Engineer: The target is the Immunity MXAN-0049 protein domain-containing protein from Cystobacterineae.

Target sequence: MPSFTFHIVTTPYDPRFCSIKRTPETILKDWRLLEGVPFGSDFPATSRFEMDKRAGEMAPDLLPNILSLLMISPRVRTLFEAERVSDVEYLPFELANKRGSVVSRDYAVANLLGSVDCLDAARSKFDEDPLEPGGIANLYKLNLHLDRIPEDKKLFRLKQMMHEFIIRSDLLQLLREQGVTGLATLDLDTEIIL

Starting minibinder: MEKEIRKKIEEAVKLFLKGVPPLEEIVKSDEGLKKLKKEIEKEIEKVIKENGKTEDDVGFYVMVKEGRVTVTLLMGRRRFSFSSL

The two are predicted to dock like this:
């Protein structure tokens, strides 16, 4: 039986890449995008995410953003679907450049539904969320109980920190082999330092 | 520096929120929600600028949810959140 490793999805540094820093006004109560539930028709496909004027203009396959969203190219969406990445709601949007012109309508938010309760608290380092019992406010090192991860889950949210995306090594390897841009990761058991 | 900016942002947002009507009343309308979010973002941007930084140095986003404002800050590869009730 092949064993898998798991990794935290992160944003690579590349000054050529665009960055998305705000949700558009067409999306109300945007915090719902971080709760692992369907957003549905409250996300109009004409919603326009704009490239931040202080970043680059290159649009990689995974768009850098500070919104904790997986904003993916149609190529990545096709790969996710071919690999049967489960429990994903795809929310199409319009990508606009720094001057307000739409440069793509083919990107989507990949809204991962649900979560996996696999935190290995004894081997992880974090601050507890004072407002939400069982939640993480700040994460410094992540370890997981691998035996708690369903065998079919290749990409998921961490239950204790719903904006942390965890990718399984086979999906990660495929994306890297296909030359997917804008993808970086951190290994488990790695200090997350400022 | 990074701990100092986090504290200043948190203090500025909490002080701003003391001066607004109860969040339950504001978030009942779409216009109120948009306006509150924009005003909080302006407060954060002001603190960042006053400390000689940019949004590339300190990324942020604001959530307004059920009587609670949550701010998430990104500084390097670390993520810090705080909430105000």
């Amino acid at each position: 039986m092949p064993s898998f490793t798991f990794h935290i999805v992160t944003t690579p540094y590349d000054p050529r890449f665009c960055s998305i820093k705000r949700t558009p006004e067409t999306i109300l109560k945007d915090w719902r995008l971080l709760e692992g539930v369907p957003f549905g028709s409250d996300f109009p496909a004409t919603s326009r995410f704009e490239m931040d004027k202080r970043a680059g203009e290159m649009a990689p396959d995974l768009l850098p953003n500070i919104l904790s969203l997986l904003m993916i190219s149609p190529r990545v969406r096709t790969l996710f679907e071919a690999e049967r990445v489960s429990d994903v709601e795809y929310l199409p949007f319009e990508l606009a450049n720094k001057r307000g012109s739409v440069v793509s309508r083919d990107y989507a938010v990949a809204n991962l539904l649900g979560s996996v309760d696999c935190l290995d608290a004894a081997r992880s380092k974090f601050d507890e969320d004072p407002l939400e019992p069982g939640g993480i406010a700040n994460l410094y090192k992540l370890n997981l109980h691998l035996d708690r991860i369903p065998e079919d889950k290749k990409l998921f949210r961490l239950k204790q920190m719903m904006h942390e995306f965890i990718i399984r090594s086979d999906l990660l390897q495929l994306l890297r082999e296909q030359g997917v841009t804008g993808l970086a990761t951190l290994d488990l058991d790695t200090e997350i330092i400022l | 520096m990074e701990k100092e900016i986090r504290k200043k942002i948190e203090e500025a947002v909490k002080l701003f929120l003391k001066g607004v009507p109860p969040l339950e009343e504001i978030v009942k309308s779409d216009e109120g929600l948009k306006k509150l979010k924009k005003e909080i973002e302006k407060e954060i941007e002001k603190v960042i600028k006053e400390n000689g930084k940019t949004e590339d140095d300190v990324g942020f986003y604001v959530m307004v949810k059920e009587g609670r404002v949550t701010v998430t800050l990104l500084m390097g590869r670390r993520r810090f959140s705080f909430s105000s009730l």

Analyst: Every structure and outcome here comes from computation rather than measurement.

Engineer: Phe80, on the binder's third strand, rests against the target's Asn138. What does Phe80Tyr do?

Analyst: The prediction is about level, so the starting design remains our reference. Tyrosine keeps the Asn138 contact, and binder Tyr61 picks up target Thr23. The aromatic ring probably does the same job with or without a hydroxyl.

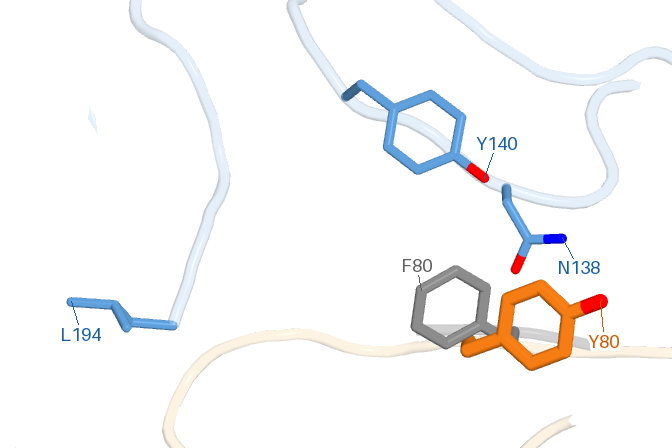
Phe80Tyr near target Asn138, Tyr140 and Leu194, with the old side chain gray, the new one orange and target residues blue. Throughout, dashed lines are the polar contacts of just the one model drawn; the description keeps to bonds found in a majority of the models.

Engineer: Gly59, on the binder's first strand, only grazes target Ile66. How does Gly59Asp fare?

Analyst: It comes out ahead in the prediction and becomes the reference. The aspartate lies against target Lys21 and forms a salt bridge with it, while binder Arg68 gains contact with target Leu131. The likely benefit is a negative charge beside a positive one, where glycine has no side chain to offer.

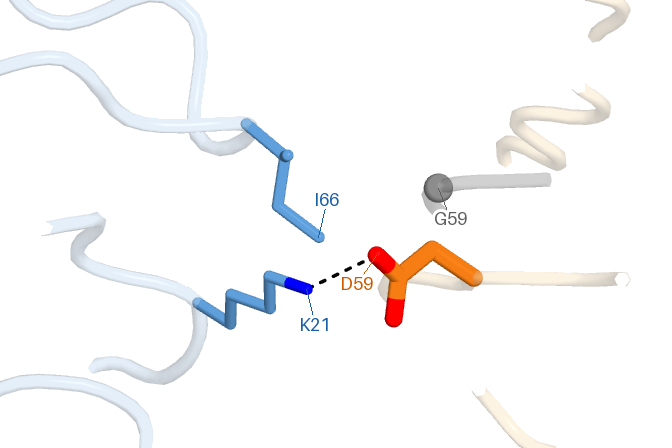
Gly59Asp with target Lys21 and Ile66.

Engineer: In the binder's third helix, Lys38 makes a salt bridge with target Glu25. What about Lys38Thr?

Analyst: By the model, it is about as likely to bind, and the reference stands. Threonine has no lasting target contact, and the backbone hydrogen bond between binder Val64 and target Trp31 also goes. The bridge may be worth little, as is common for charge pairs exposed to water.

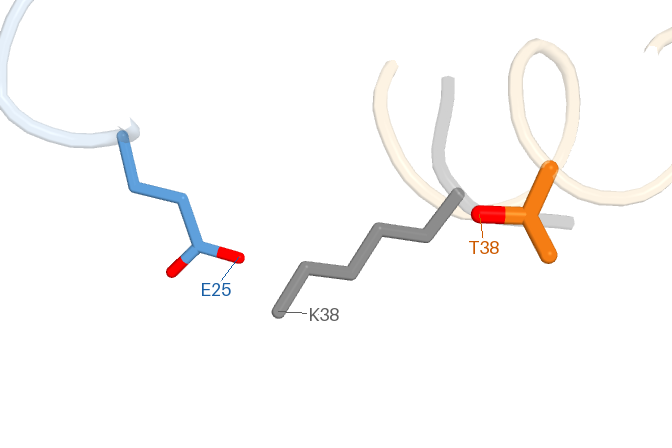
Lys38Thr with target Glu25.

Engineer: Binder Glu55 sits in a loop, touching and salt-bridging target Arg54 in the reference. What happens with Glu55Asp?

Analyst: The prediction hardly moves, so glutamate stays. The shorter aspartate still touches Arg54 but loses the bridge, suggesting that this pairing is dispensable.

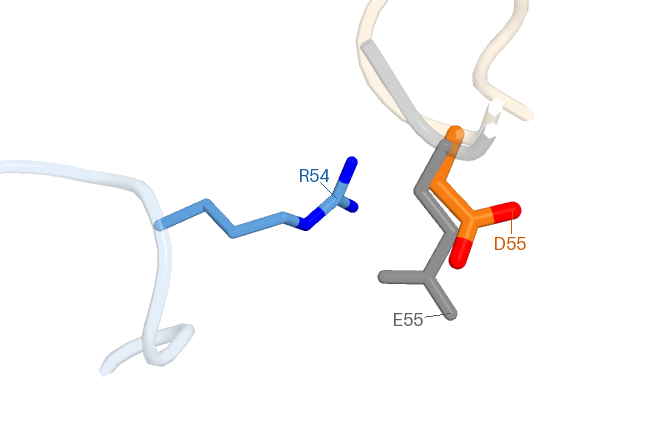
Glu55Asp beside target Arg54.

Engineer: And Glu55Tyr, replacing that same partner of Arg54 with an aromatic ring?

Analyst: It comes out roughly even and is not kept. Tyrosine lies against target Arg54, while binder Lys34 loses contact with target Leu28 and binder Lys38 loses its bridge to target Glu25. Both mutations at position 55 suggest that it need not supply a salt bridge.

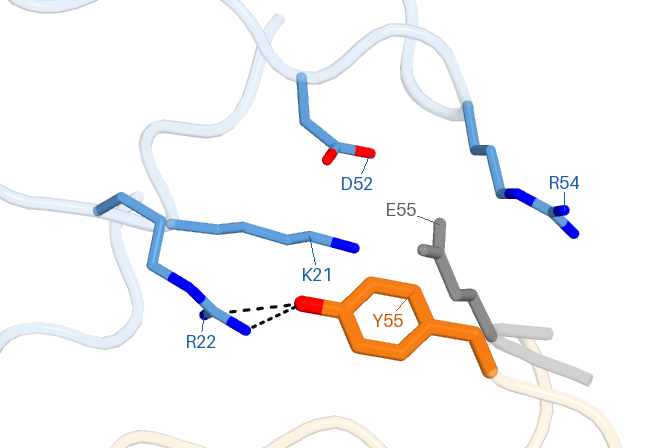
Glu55Tyr with target Lys21, Arg22, Asp52 and Arg54.

Engineer: Lys14, in the binder's first helix, has no persistent contact with the target. Does reversing its charge with Lys14Glu matter?

Analyst: The predicted chance of binding is essentially unchanged, and the reference keeps lysine. Glutamate doesn't engage the target either, so the position is probably too remote to matter.

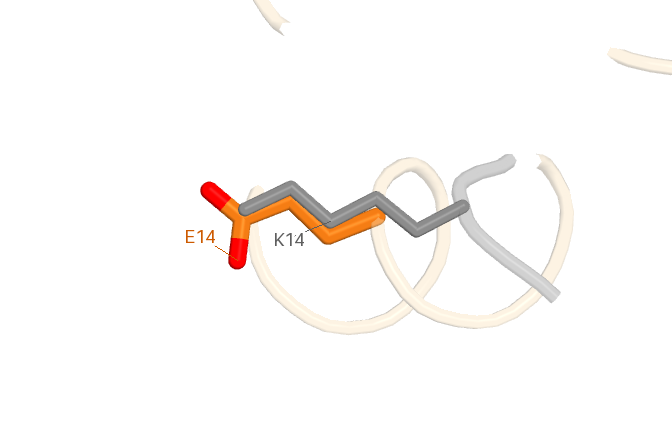
Lys14Glu, with no target residue near enough to draw.

Engineer: Arg78, on the binder's third strand, leans on target Leu194. How does Arg78Trp compare?

Analyst: It is neither ahead nor behind in the prediction, so arginine stays. Tryptophan meets the neighboring target Ile193 instead, and the bridge from binder Lys38 to target Glu25 disappears. One nonpolar contact seems to substitute for another.

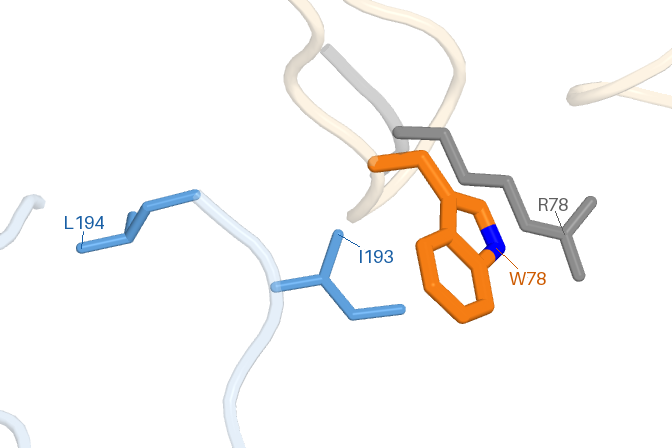
Arg78Trp with target Ile193 and Leu194.

Engineer: Along that strand, binder Ser81 has no regular partner on the target. What does Ser81Arg give?

Analyst: A design that is more likely to bind, by the model. It becomes the reference, carrying Gly59Asp + Ser81Arg. The arginine settles against target His163, and binder Arg78 shifts from target Leu194 to Ile193. The longer side chain plausibly spans a gap that serine cannot.

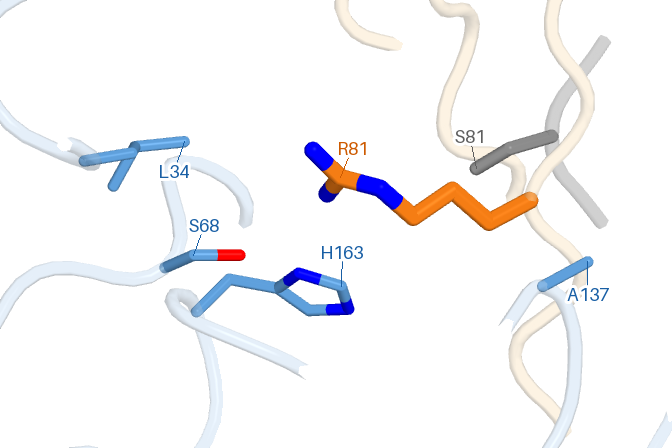
Ser81Arg with target Leu34, Ser68, Ala137 and His163.

Engineer: Binder Arg79, also on the third strand, hydrogen-bonds to the backbone of target Asn65. What about Arg79Gly?

Analyst: That design falls behind in the prediction and is dropped. Glycine only brushes target Ile193, and binder Leu33 loses contact with target Lys29. The cost could come from the missing hydrogen bond, the missing bulk or a floppier strand.

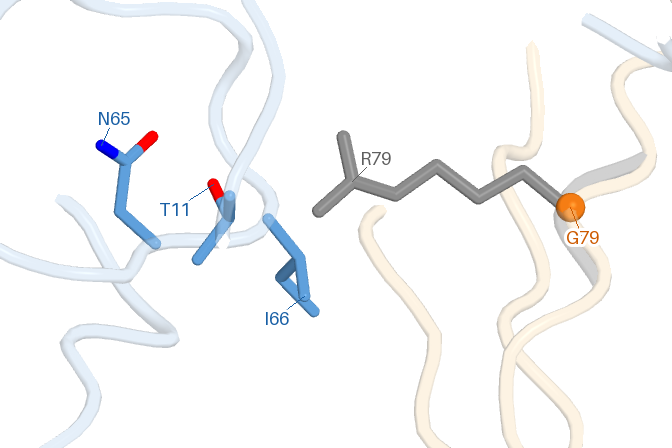
Arg79Gly with target Thr11, Asn65 and Ile66.

Engineer: What if Arg79Leu replaces that same hydrogen-bonding arginine?

Analyst: The model puts it on a par with the reference, which keeps arginine. Leucine gives up the bond to target Asn65 and nestles against target Ile66. Taken with the glycine result, this suggests that the position needs a substantial side chain suited to a strand, with either polar or nonpolar contact serving.

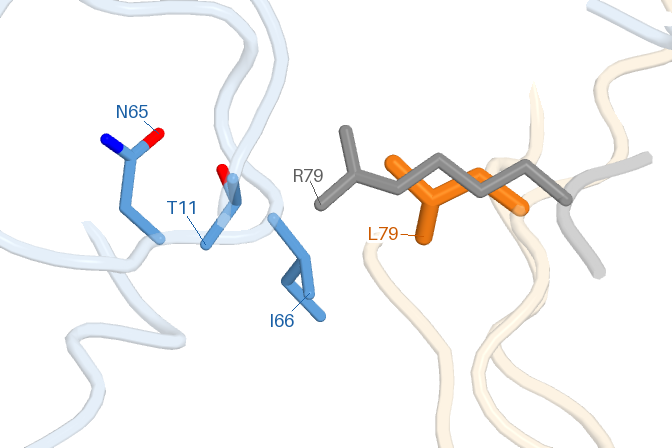
Arg79Leu with target Thr11, Asn65 and Ile66.

Engineer: Phe60, on the binder's first strand, has a backbone hydrogen bond with target Arg22. How does Phe60Lys do?

Analyst: The prediction puts it ahead, making Gly59Asp + Phe60Lys + Ser81Arg the reference. Yet the lysine only skims target Lys21 and Ile66, the hydrogen bond is gone, and binder Leu33 loses target Lys29. The contacts don't explain this gain.

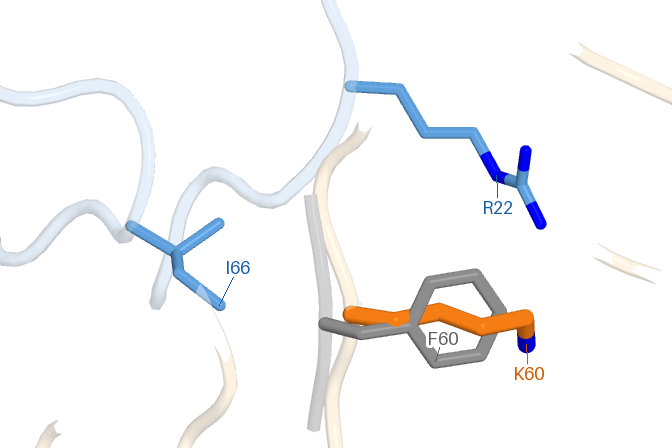
Phe60Lys with target Arg22 and Ile66.

Engineer: Leu33, in the binder's third helix, sits against target Leu28. What follows from Leu33Arg?

Analyst: A near tie in the prediction, so leucine stays. Arginine reaches target Trp31 but also brings its positive charge close to target Lys29. The new contact may offset that repulsion and the lost leucine pairing.

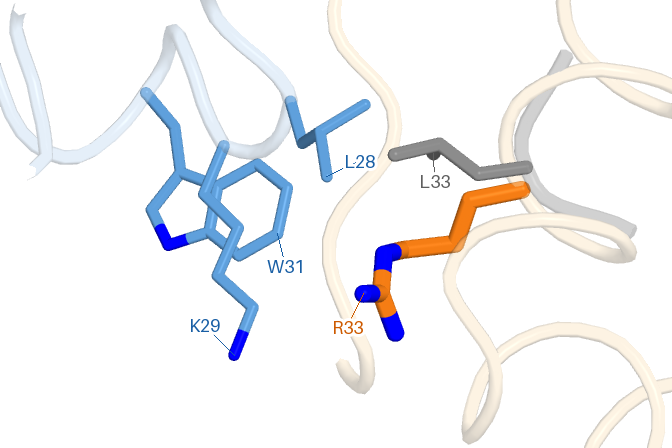
Leu33Arg with target Leu28, Lys29 and Trp31.

Engineer: Val27, in the binder's second helix, makes only glancing contact with target Lys29. And Val27Asp?

Analyst: It is far less likely to bind, by the model, and the reference holds. Aspartate finds no stable target partner, while binder Glu66 gains contact with target Trp31. Those changes don't account for so large a drop. Valine may help hold the binder's own core together, where a charge would be costly.

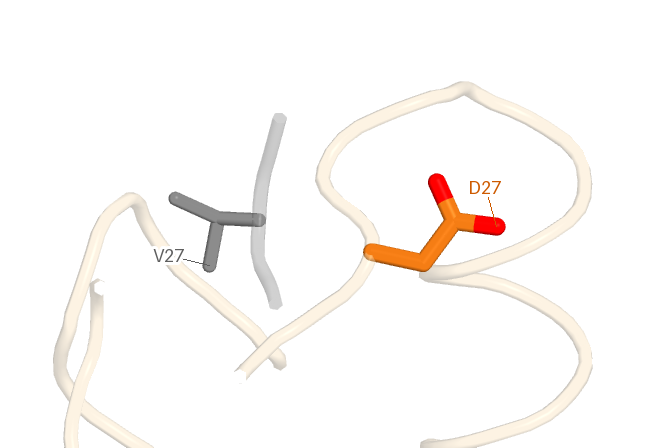
Val27Asp, with the old binder laid onto the new pose and no target residue near enough to draw.

Engineer: Binder Arg81 now both touches and hydrogen-bonds to target His163. What does Arg81Pro do?

Analyst: It comes out far behind in the prediction, so arginine is retained. Proline loses His163 and scarcely reaches target Ala137, although binder Arg79 gains a hydrogen bond to target Ser68. Besides lacking arginine's reach, proline has no backbone amide hydrogen and may distort the strand.

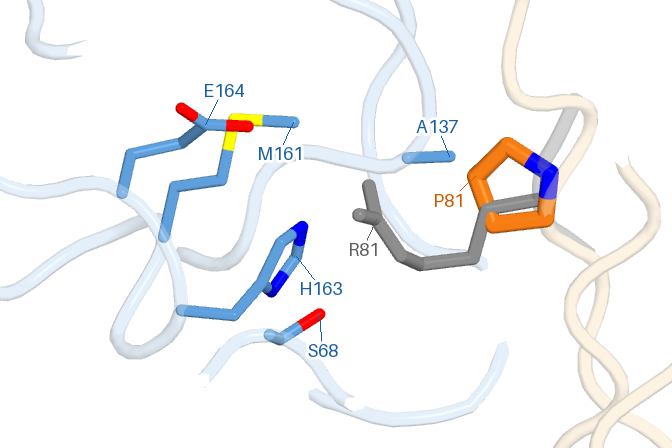
Arg81Pro with target Ser68, Ala137, Met161, His163 and Glu164.

Engineer: Asp56, in a binder loop, forms a salt bridge with target Arg54. How does Asp56Trp fare?

Analyst: By the model, it is less likely to bind, and it is not carried forward. Tryptophan lies against Arg54 but cannot pair with its charge. A salt bridge appears to matter more here than it does at binder position 55 in the earlier reference.

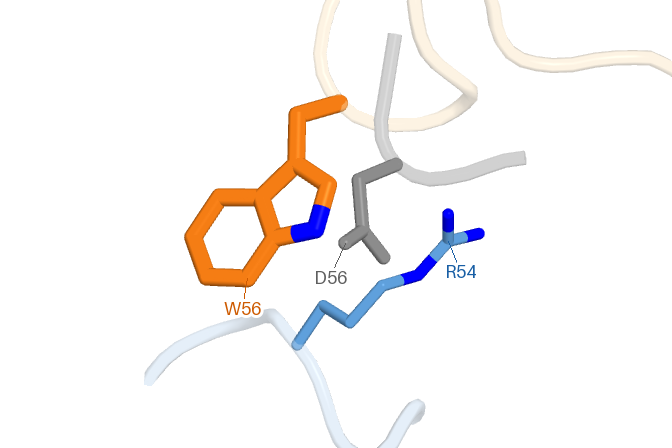
Asp56Trp beside target Arg54.

Engineer: Which design is best overall?

Analyst: Gly59Asp + Phe60Lys + Ser81Arg. It comes out far ahead of the start in the prediction, and its interface is modelled with confidence.

Final sequence: MEKEIRKKIEEAVKLFLKGVPPLEEIVKSDEGLKKLKKEIEKEIEKVIKENGKTEDDVDKYVMVKEGRVTVTLLMGRRRFRFSSL

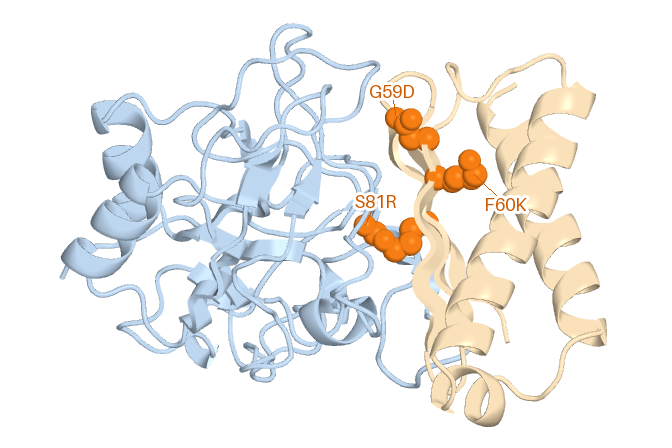
The whole final complex, with the target pale blue, the binder pale orange and side chains that differ from the start as orange spheres.

Engineer: So what does this target want from a binder?

Analyst: The predictions favor acidic side chains at binder positions 56 and 59, facing the target's Arg54 and Lys21, and a long hydrogen-bonding arginine at 81, reaching target His163. They also favor a substantial side chain at binder position 79, either arginine or leucine, and lysine over phenylalanine at 60, for unclear reasons.

The modelled interface has a largely nonpolar center, with binder Tyr61 against target Ile66 and Leu67, and binder Met63 against target Trp31 and Leu34. Around it, binder Lys34, Lys37 and Lys65 pair with target Glu25, Asp30 and Glu35 respectively, and binder Arg68 with target Asp129 and Glu132. None of these binder positions is mutated here, so their importance is inferred from contacts alone.

Binder positions 14, 33, 38, 55, 78 and 80 tolerate the mutations tried, without predicted gain. The predictions favor avoiding glycine at 79, tryptophan in place of the acid at 56 and, above all, proline at 81 or aspartate at 27.